Binding a Bet v I/Major latex protein domain

The surface covered by this 63-residue minibinder belongs to a Bet v I/Major latex protein domain-containing protein from a flowering plant (Mesangiospermae). One side is a long helix, with small alanines set among lysines and glutamates. Beside it lie loops and a strand that offer nonpolar side chains.

Target sequence: MSAPVTFTEEFSSSVPAPRLFKALIIDGDNLMPKIMPQAIKSVELIHGDGGPGSIKQMNFADGSPLKFVKHRIDALDKEKMTYSYSMVEGGELGNKIESISYEIKMEATPDGGCKGANVSKYLPKPGIVINEEEIKAGKEKATAVFKAVEAYLLANPETYA

Starting binder: NEMYRAVVAVVFAFFVPDDDFDDEDNEELERAILDEAERRNLTMDEVWDLAFRKAEELRRRKQ

Predicted starting complex, target first:
Amino acid sequence: MSAPVTFTEEFSSSVPAPRLFKALIIDGDNLMPKIMPQAIKSVELIHGDGGPGSIKQMNFADGSPLKFVKHRIDALDKEKMTYSYSMVEGGELGNKIESISYEIKMEATPDGGCKGANVSKYLPKPGIVINEEEIKAGKEKATAVFKAVEAYLLANPETYA
Amino acid sequence: NEMYRAVVAVVFAFFVPDDDFDDEDNEELERAILDEAERRNLTMDEVWDLAFRKAEELRRRKQ
């Protein structure tokens, strides 16, 4: 019997929440290939108009052990700074995971920064049990992308201001 | 330099299989890359190339 497994990762930054949300979420498709072109070659809209139900394909650079990942957009709320999406093909899914859904929320902090959480839910394939070691690769990628975007914003104070 | 750290983190996360290296191997290689990048004042393209070469070098030595 398979049931979803939920993980929560909290994060914080000195970058103001609206700036971080604009860079990572709103404009992330353009920003990621720009700042890490040797890891992420492109992000393309392959189905829909970009709203809920749309599918985006992230293509990884040559030499990567992964070729691509497809994400479905589930929800976006710019006012609440929330974003939901699902990994539906490629990426870390492999032979054990049917899909992974993500819910990201960012909030401004009193000191002018950002705090937030990324809630991920792993849906195992039938008969499979998923543990924390099996989510490690995806967690490391998410952390690396976040740190790269954060470093870029700190080095470029006018961008997404 | 935080941007150098970010490059190294991305290379390891996307290109080096986690189960081939332990955390100490990764930290040692990361430190060596950061030290060289800062010492030589490398451009961001050069830091990317350095990080990929060192990651591939480590992969070959472990195999």

All structures and outcomes here are computed, so every statement about binding is a prediction rather than a measurement.

The binder's first helix lies along the target helix, from binder M3 at target A151 to binder A13 at target E140 and K141. Binder F14 and F15 reach the loops, while W48 and F52 of the third helix meet target Q38. Each step changes the current lead, the best design so far, which is initially the starting binder. All changes are in the binder.

Step 1. Provided M3D and F52Y are present, the binder's predicted hold on the target loosens. In the lead, M3 rests on target A151 and F52 on target Q38. The variant has no reliable placement, so its contacts are unknown. A charged aspartate may suit an alanine surface poorly, but the new tyrosine hydroxyl could also matter. The starting binder remains the lead.

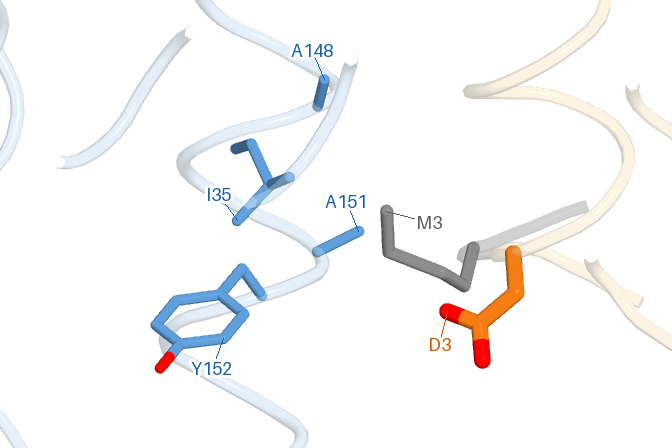
M3D near target I35, A148, A151 and Y152, with the old side chain in gray, the new one in orange and target residues in blue. The close-ups each come from a single predicted structure, whose polar contacts are dashed; the text goes by what most predictions agree on, which may be fewer bonds.

Step 2. The interaction made by the A6L, D45I variant is predicted to lose a great deal of strength against the current lead. Binder A6 sits against target A148, whereas D45, in the third helix, only grazes target Q38. No dependable complex emerges. Facing alanines let helices approach closely, and leucine may push them apart. Both changes are dropped.

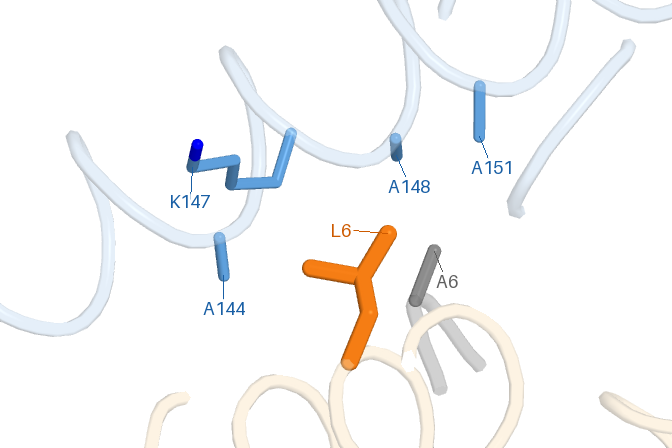
A6L beside target A144, K147, A148 and A151.

Step 3. In this model, A13L, F15E and F52N appear to leave the binder much worse at binding, with no settled position on the target. Binder A13 normally lies against target E140 and K141, with a backbone hydrogen bond to K141, and F15 covers target Q38, A39, G63 and S64. Adding bulk at a close approach and replacing aromatic rings with polar groups are both plausible causes. The lead stands.

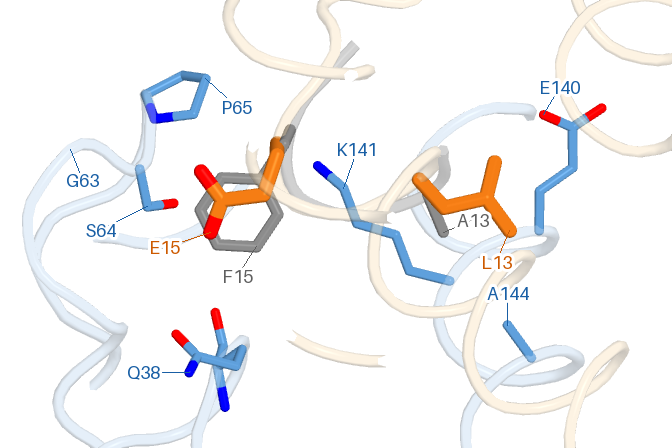
F15E and A13L with target Q38, G63, S64, P65, E140, K141 and A144.

Step 4. The computed reading of E2R with M3Q is a probable gain in affinity. Binder E2 only brushes target A151, but R2 forms a salt bridge with target E150 and lies against L154. Q3 makes only light contact with target A151 and A155, less than methionine makes with A151. Reversing the charge near E150 is the likelier benefit, although the changes are not tested apart. Both enter the new lead.

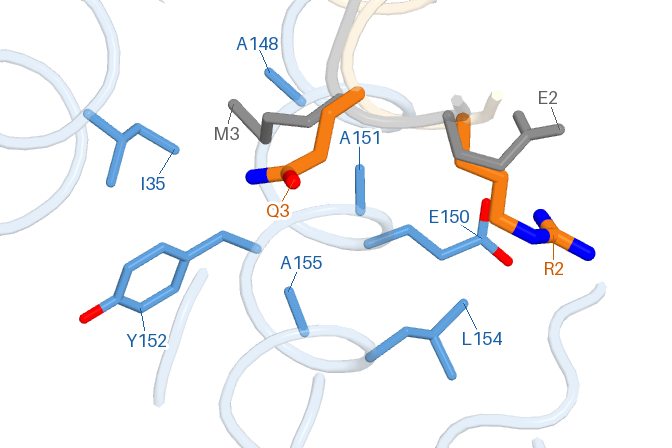
M3Q and E2R near target A148, E150, A151, L154 and A155.

Step 5. With V10F and D18R present, the modelled hold on the target loosens. V10, in the first helix, rests on target A144, and F10 also reaches M36, A39, I40 and V145. In the binder's loop, R18 turns the like-charge encounter with target E140 into salt bridges with E133 and E140, though it now faces the positive K136. Elsewhere some contacts are gained, but R2 loses target E150, A9 loses A144 and F14 loses A39. The large ring may disturb its neighbors' fit, and neither change is kept.

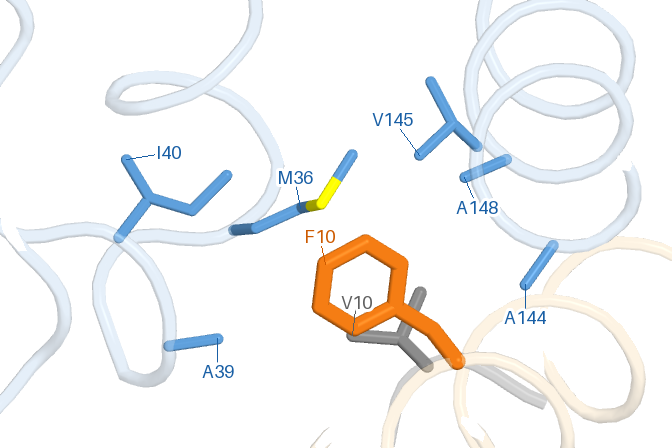
V10F among target M36, A39, I40, A144, V145 and A148.

Step 6. The R2L, D18P, E56D variant is predicted to keep about the strength of the current lead. L2 gives up the salt bridge and only skims target A151 and L154. P18 touches target A137 in place of K136 and removes the negative charge near E140. Position 56 has no lasting target contact either way. A lost attraction and a relieved repulsion may cancel, or both may be minor. The lead is unchanged.

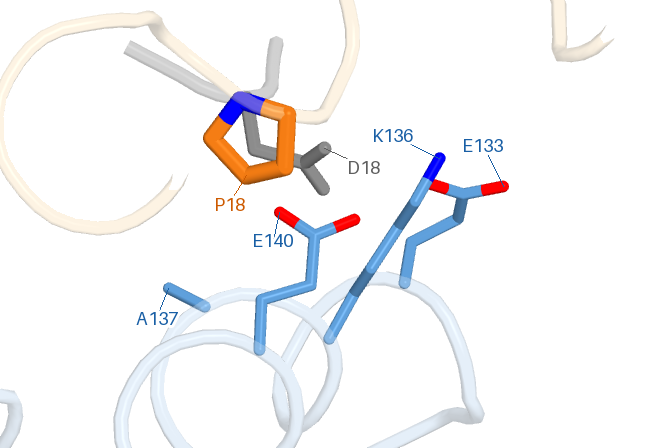
D18P near target E133, K136, A137 and E140.

Step 7. In the calculation, V10T, F14H and D23E appear to leave the binder far worse at binding, and it cannot be placed with confidence. In the lead, F14 nestles among target A39, I40, F60, K141 and V145, with a backbone hydrogen bond to S64. D23, in the second helix, forms a salt bridge with target K136. Glutamate keeps that charge, so suspicion falls more on the polar groups brought to the largely nonpolar sites of V10 and F14. All are discarded.

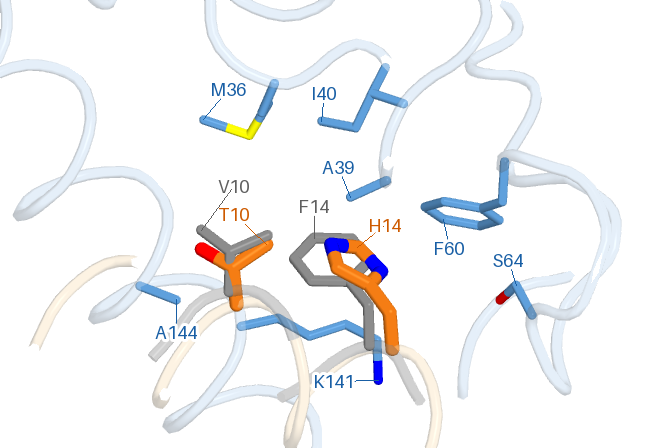
F14H and V10T, laid onto the earlier design's pose, with target M36, A39, I40, F60, S64, K141 and A144.

Step 8. For A6Y, F14W and W48Y, the forecast is a large loss in affinity. No trustworthy arrangement is found. Tyrosine needs far more room than binder A6 occupies against target K147 and A148, and tryptophan may overfill the F14 site. Y48 also offers less surface than W48 lays on target M36 and Q38. These effects cannot be separated, and the lead stays.

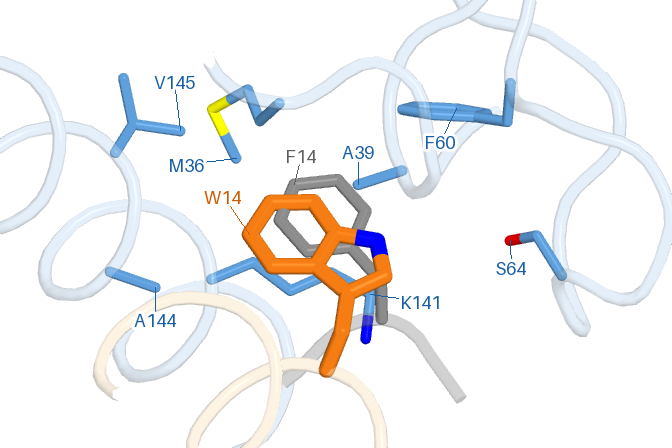
F14W among target M36, A39, F60, S64, K141, A144 and V145.

Step 9. Provided R2G, A13G and F52Y are present, the predicted hold loosens sharply, leaving no well-defined complex. The glycines remove the side chains that meet target E150 and L154 at one end of the first helix, and E140 and K141 at the other. Glycine also tends to destabilize helices. F52Y recurs from step 1, again with other changes, so its own effect remains unknown. Nothing carries forward.

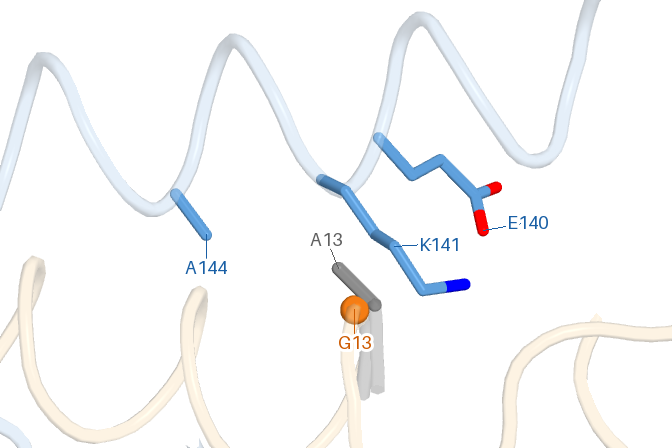
A13G beside target E140, K141 and A144.

Step 10. The interaction made by the R2K, A6V, A9F variant loses much of the lead's computed strength. K2 stays positive but lacks the salt bridge to target E150 and only grazes L154. V6 retains target K147 and A148, while F9 adds T143 and K147 to the A144 contact of A9. The wider contact brings no net reward, perhaps because larger side chains keep the helices from seating closely. The lead is retained.

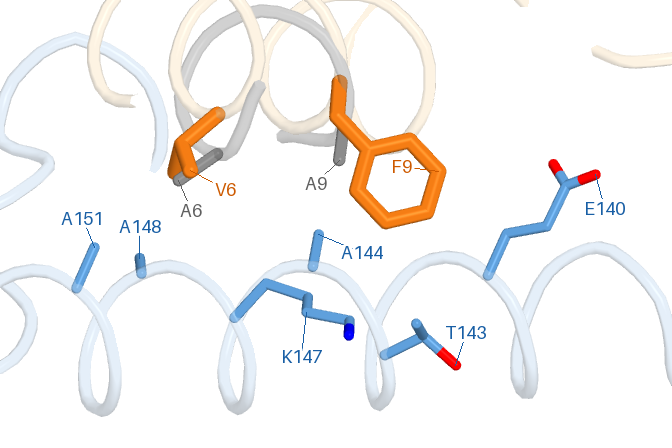
A9F and A6V along target E140, T143, A144, K147, A148 and A151.

Step 11. In this model, V10F and F52A appear to make the binder much worse at binding. F10 again spreads beyond target A144, reaching M32, M36, A39, I40 and V145, while A52 loses target Q38. Binder W48 gains A39, but A9 loses A144 and F14 loses A39 and I40. As in step 5, F10 seems to compete with F14 for the same surface, and removing the F52 ring may add to the cost. Both are rejected.

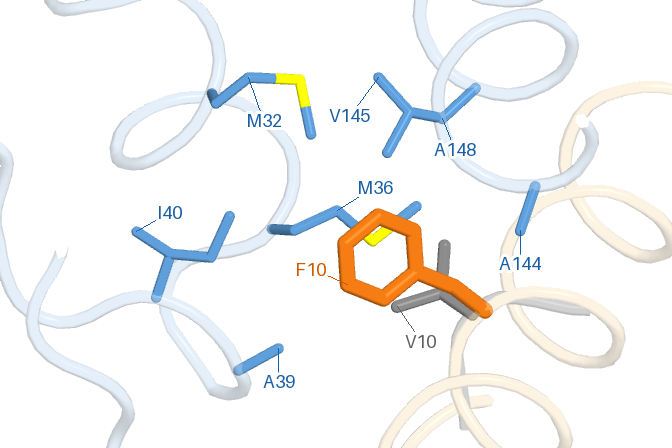
V10F with target M32, M36, A39, I40, A144, V145 and A148.

Step 12. The computed verdict on A6D, A9I and F14Y is a steep fall in affinity, with no credible docked position. Binder A6 and A9 face target A148 and A144, where a charge or a branched side chain may be hard to accommodate. Y14 also brings a hydroxyl to the mostly nonpolar site by target F60. No single change can be blamed, and the lead continues.

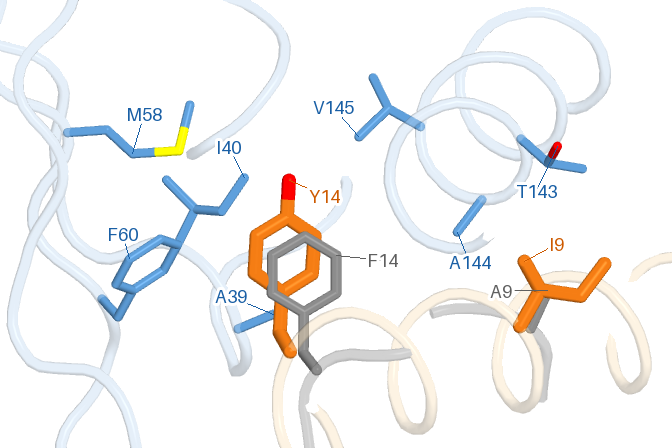
F14Y and A9I with target A39, I40, M58, F60, T143, A144 and V145.

Step 13. With Q3N, A13M and R59A in place, the hold on the target is expected to loosen greatly. The variant's placement is uncertain. In the lead, Q3 has only glancing contact with target A151 and A155, as does R59, in the third helix, with target G63. Binder A13 sits snugly against target E140 and K141, which makes the long methionine the main suspect. None is adopted.

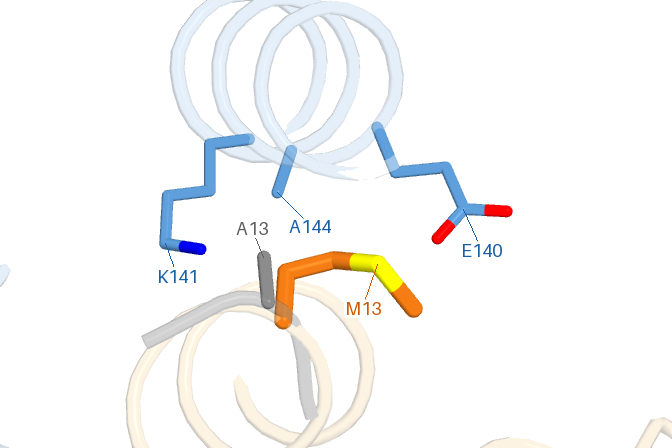
A13M beside target E140, K141 and A144.

Step 14. The interaction made by the F12I, N26L, A55L variant is predicted to gain a great deal of strength over the current lead. These positions lie in the first, second and third helices, respectively, and none makes sustained contact with the target before or after. The contacts therefore do not explain the result. The new aliphatic side chains may improve the binder's own packing and steady its binding face. All three pass into the new lead.

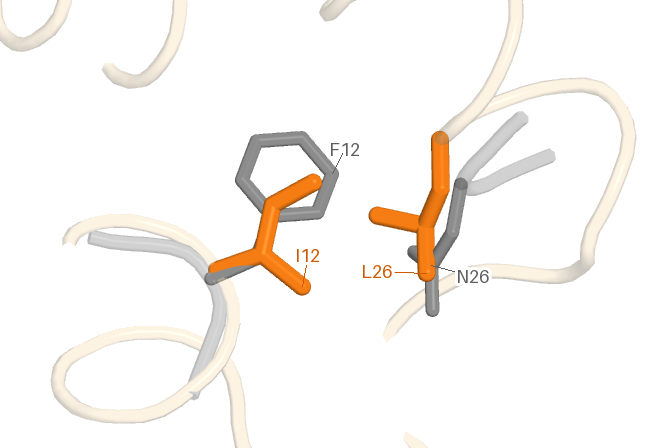
F12I and N26L, with no target residue close enough to be drawn.

Step 15. As modelled, R2V and A13D appear to leave the binder far worse at binding. V2 keeps target A151 but gives up L154 and the E150 salt bridge. D13 preserves the backbone hydrogen bond to target K141 and adds A144, yet puts a negative charge beside E140. Binder A9, V10 and F14 lose target A144, M36 and I40, respectively, suggesting that repulsion or crowding shifts the helix. The step 14 design remains the lead.

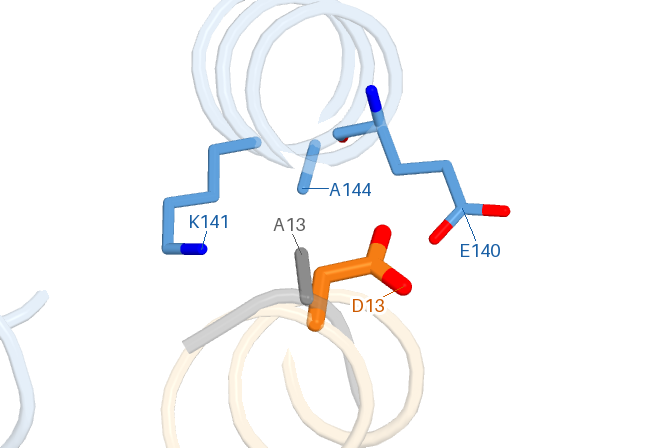
A13D next to target E140, K141 and A144.

Step 16. For F14Y with F15Q, the prediction is a probable loss in affinity. Y14 keeps the packing partners of F14 but lacks its backbone hydrogen bond to target S64. Q15 hydrogen-bonds to the backbone of target Q38 and still touches S64, but no longer covers A39 and G63. The new polar bond apparently does not repay these losses, so neither change is kept.

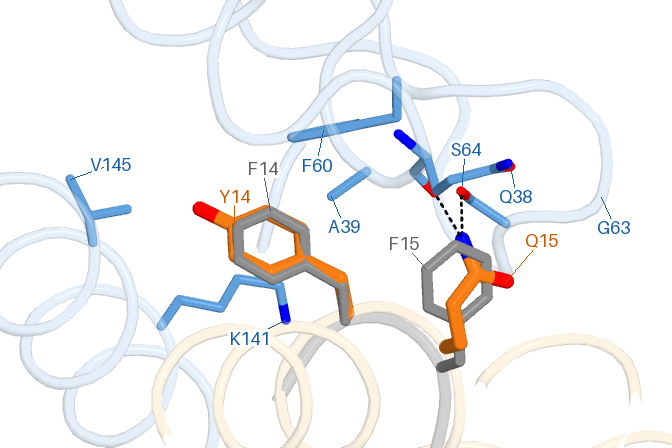
F14Y and F15Q with target Q38, A39, F60, G63, S64, K141 and V145.

Step 17. Provided Q3E, A6Q and P17V are present, the predicted hold loosens considerably. E3 loses target A151, and Q6 only skims K147, A148 and A151, where A6 sits firmly on K147 and A148. In the binder's loop, V17 makes fuller contact with target P65 than proline does, and F14 gains M36. However, R2 loses its salt bridge, and A9 and V10 both leave target A144, as if the first helix were lifted away. The changes are dropped.

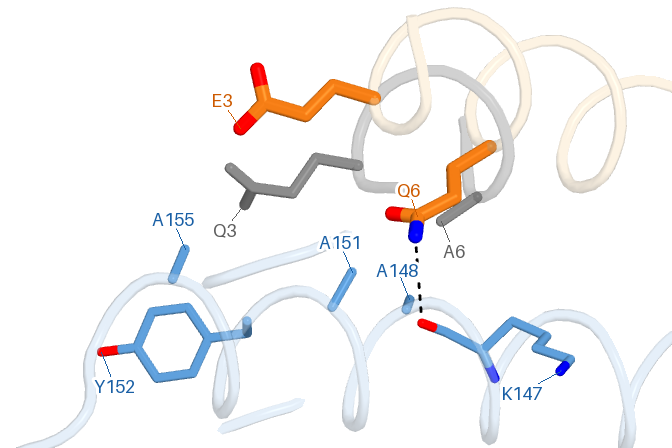
A6Q and Q3E near target K147, A148, A151, Y152 and A155.

The best design overall is that of step 14, which carries E2R, M3Q, F12I, N26L and A55L. It has a confidently modelled interface and is predicted to bind far better than the starting binder.

Final binder: NRQYRAVVAVVIAFFVPDDDFDDEDLEELERAILDEAERRNLTMDEVWDLAFRKLEELRRRKQ

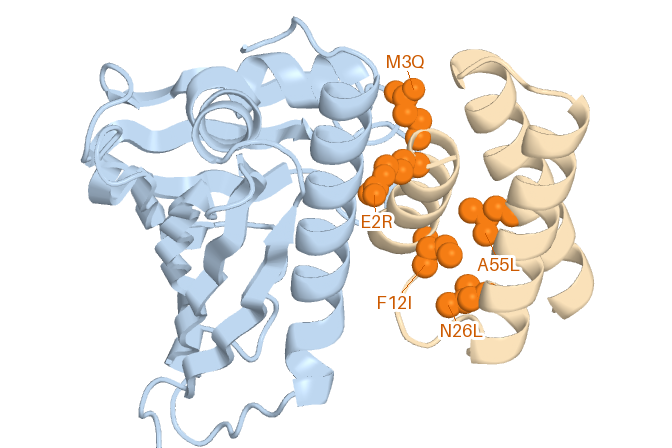
The whole final complex, with the target in pale blue, the binder in pale orange and side chains that differ from the start as orange spheres.

Every step combines changes, so preferences at single positions are inferences. The predictions favor a binder helix that lies close against the target helix, with alanine at binder positions 6, 9 and 13 facing target A148, A144 and E140/K141. They favor a modest nonpolar side chain such as valine at position 10, leaving room for F14 among target A39, I40, F60 and V145. F15, W48 and F52 supply aromatic cover around target Q38. Arginine at position 2 suits target E150, although step 6 suggests that it is not indispensable. Away from the interface, the combination of I12, L26 and L55 accompanies the largest predicted gain.

The predictions disfavor variants with added bulk on the alanine face, glycine in the first helix, a negative charge at position 13 beside target E140, or polar replacements for the aromatic rings. On this surface, a side chain that reaches more of the target is of little predicted use if its neighbors lose their fit.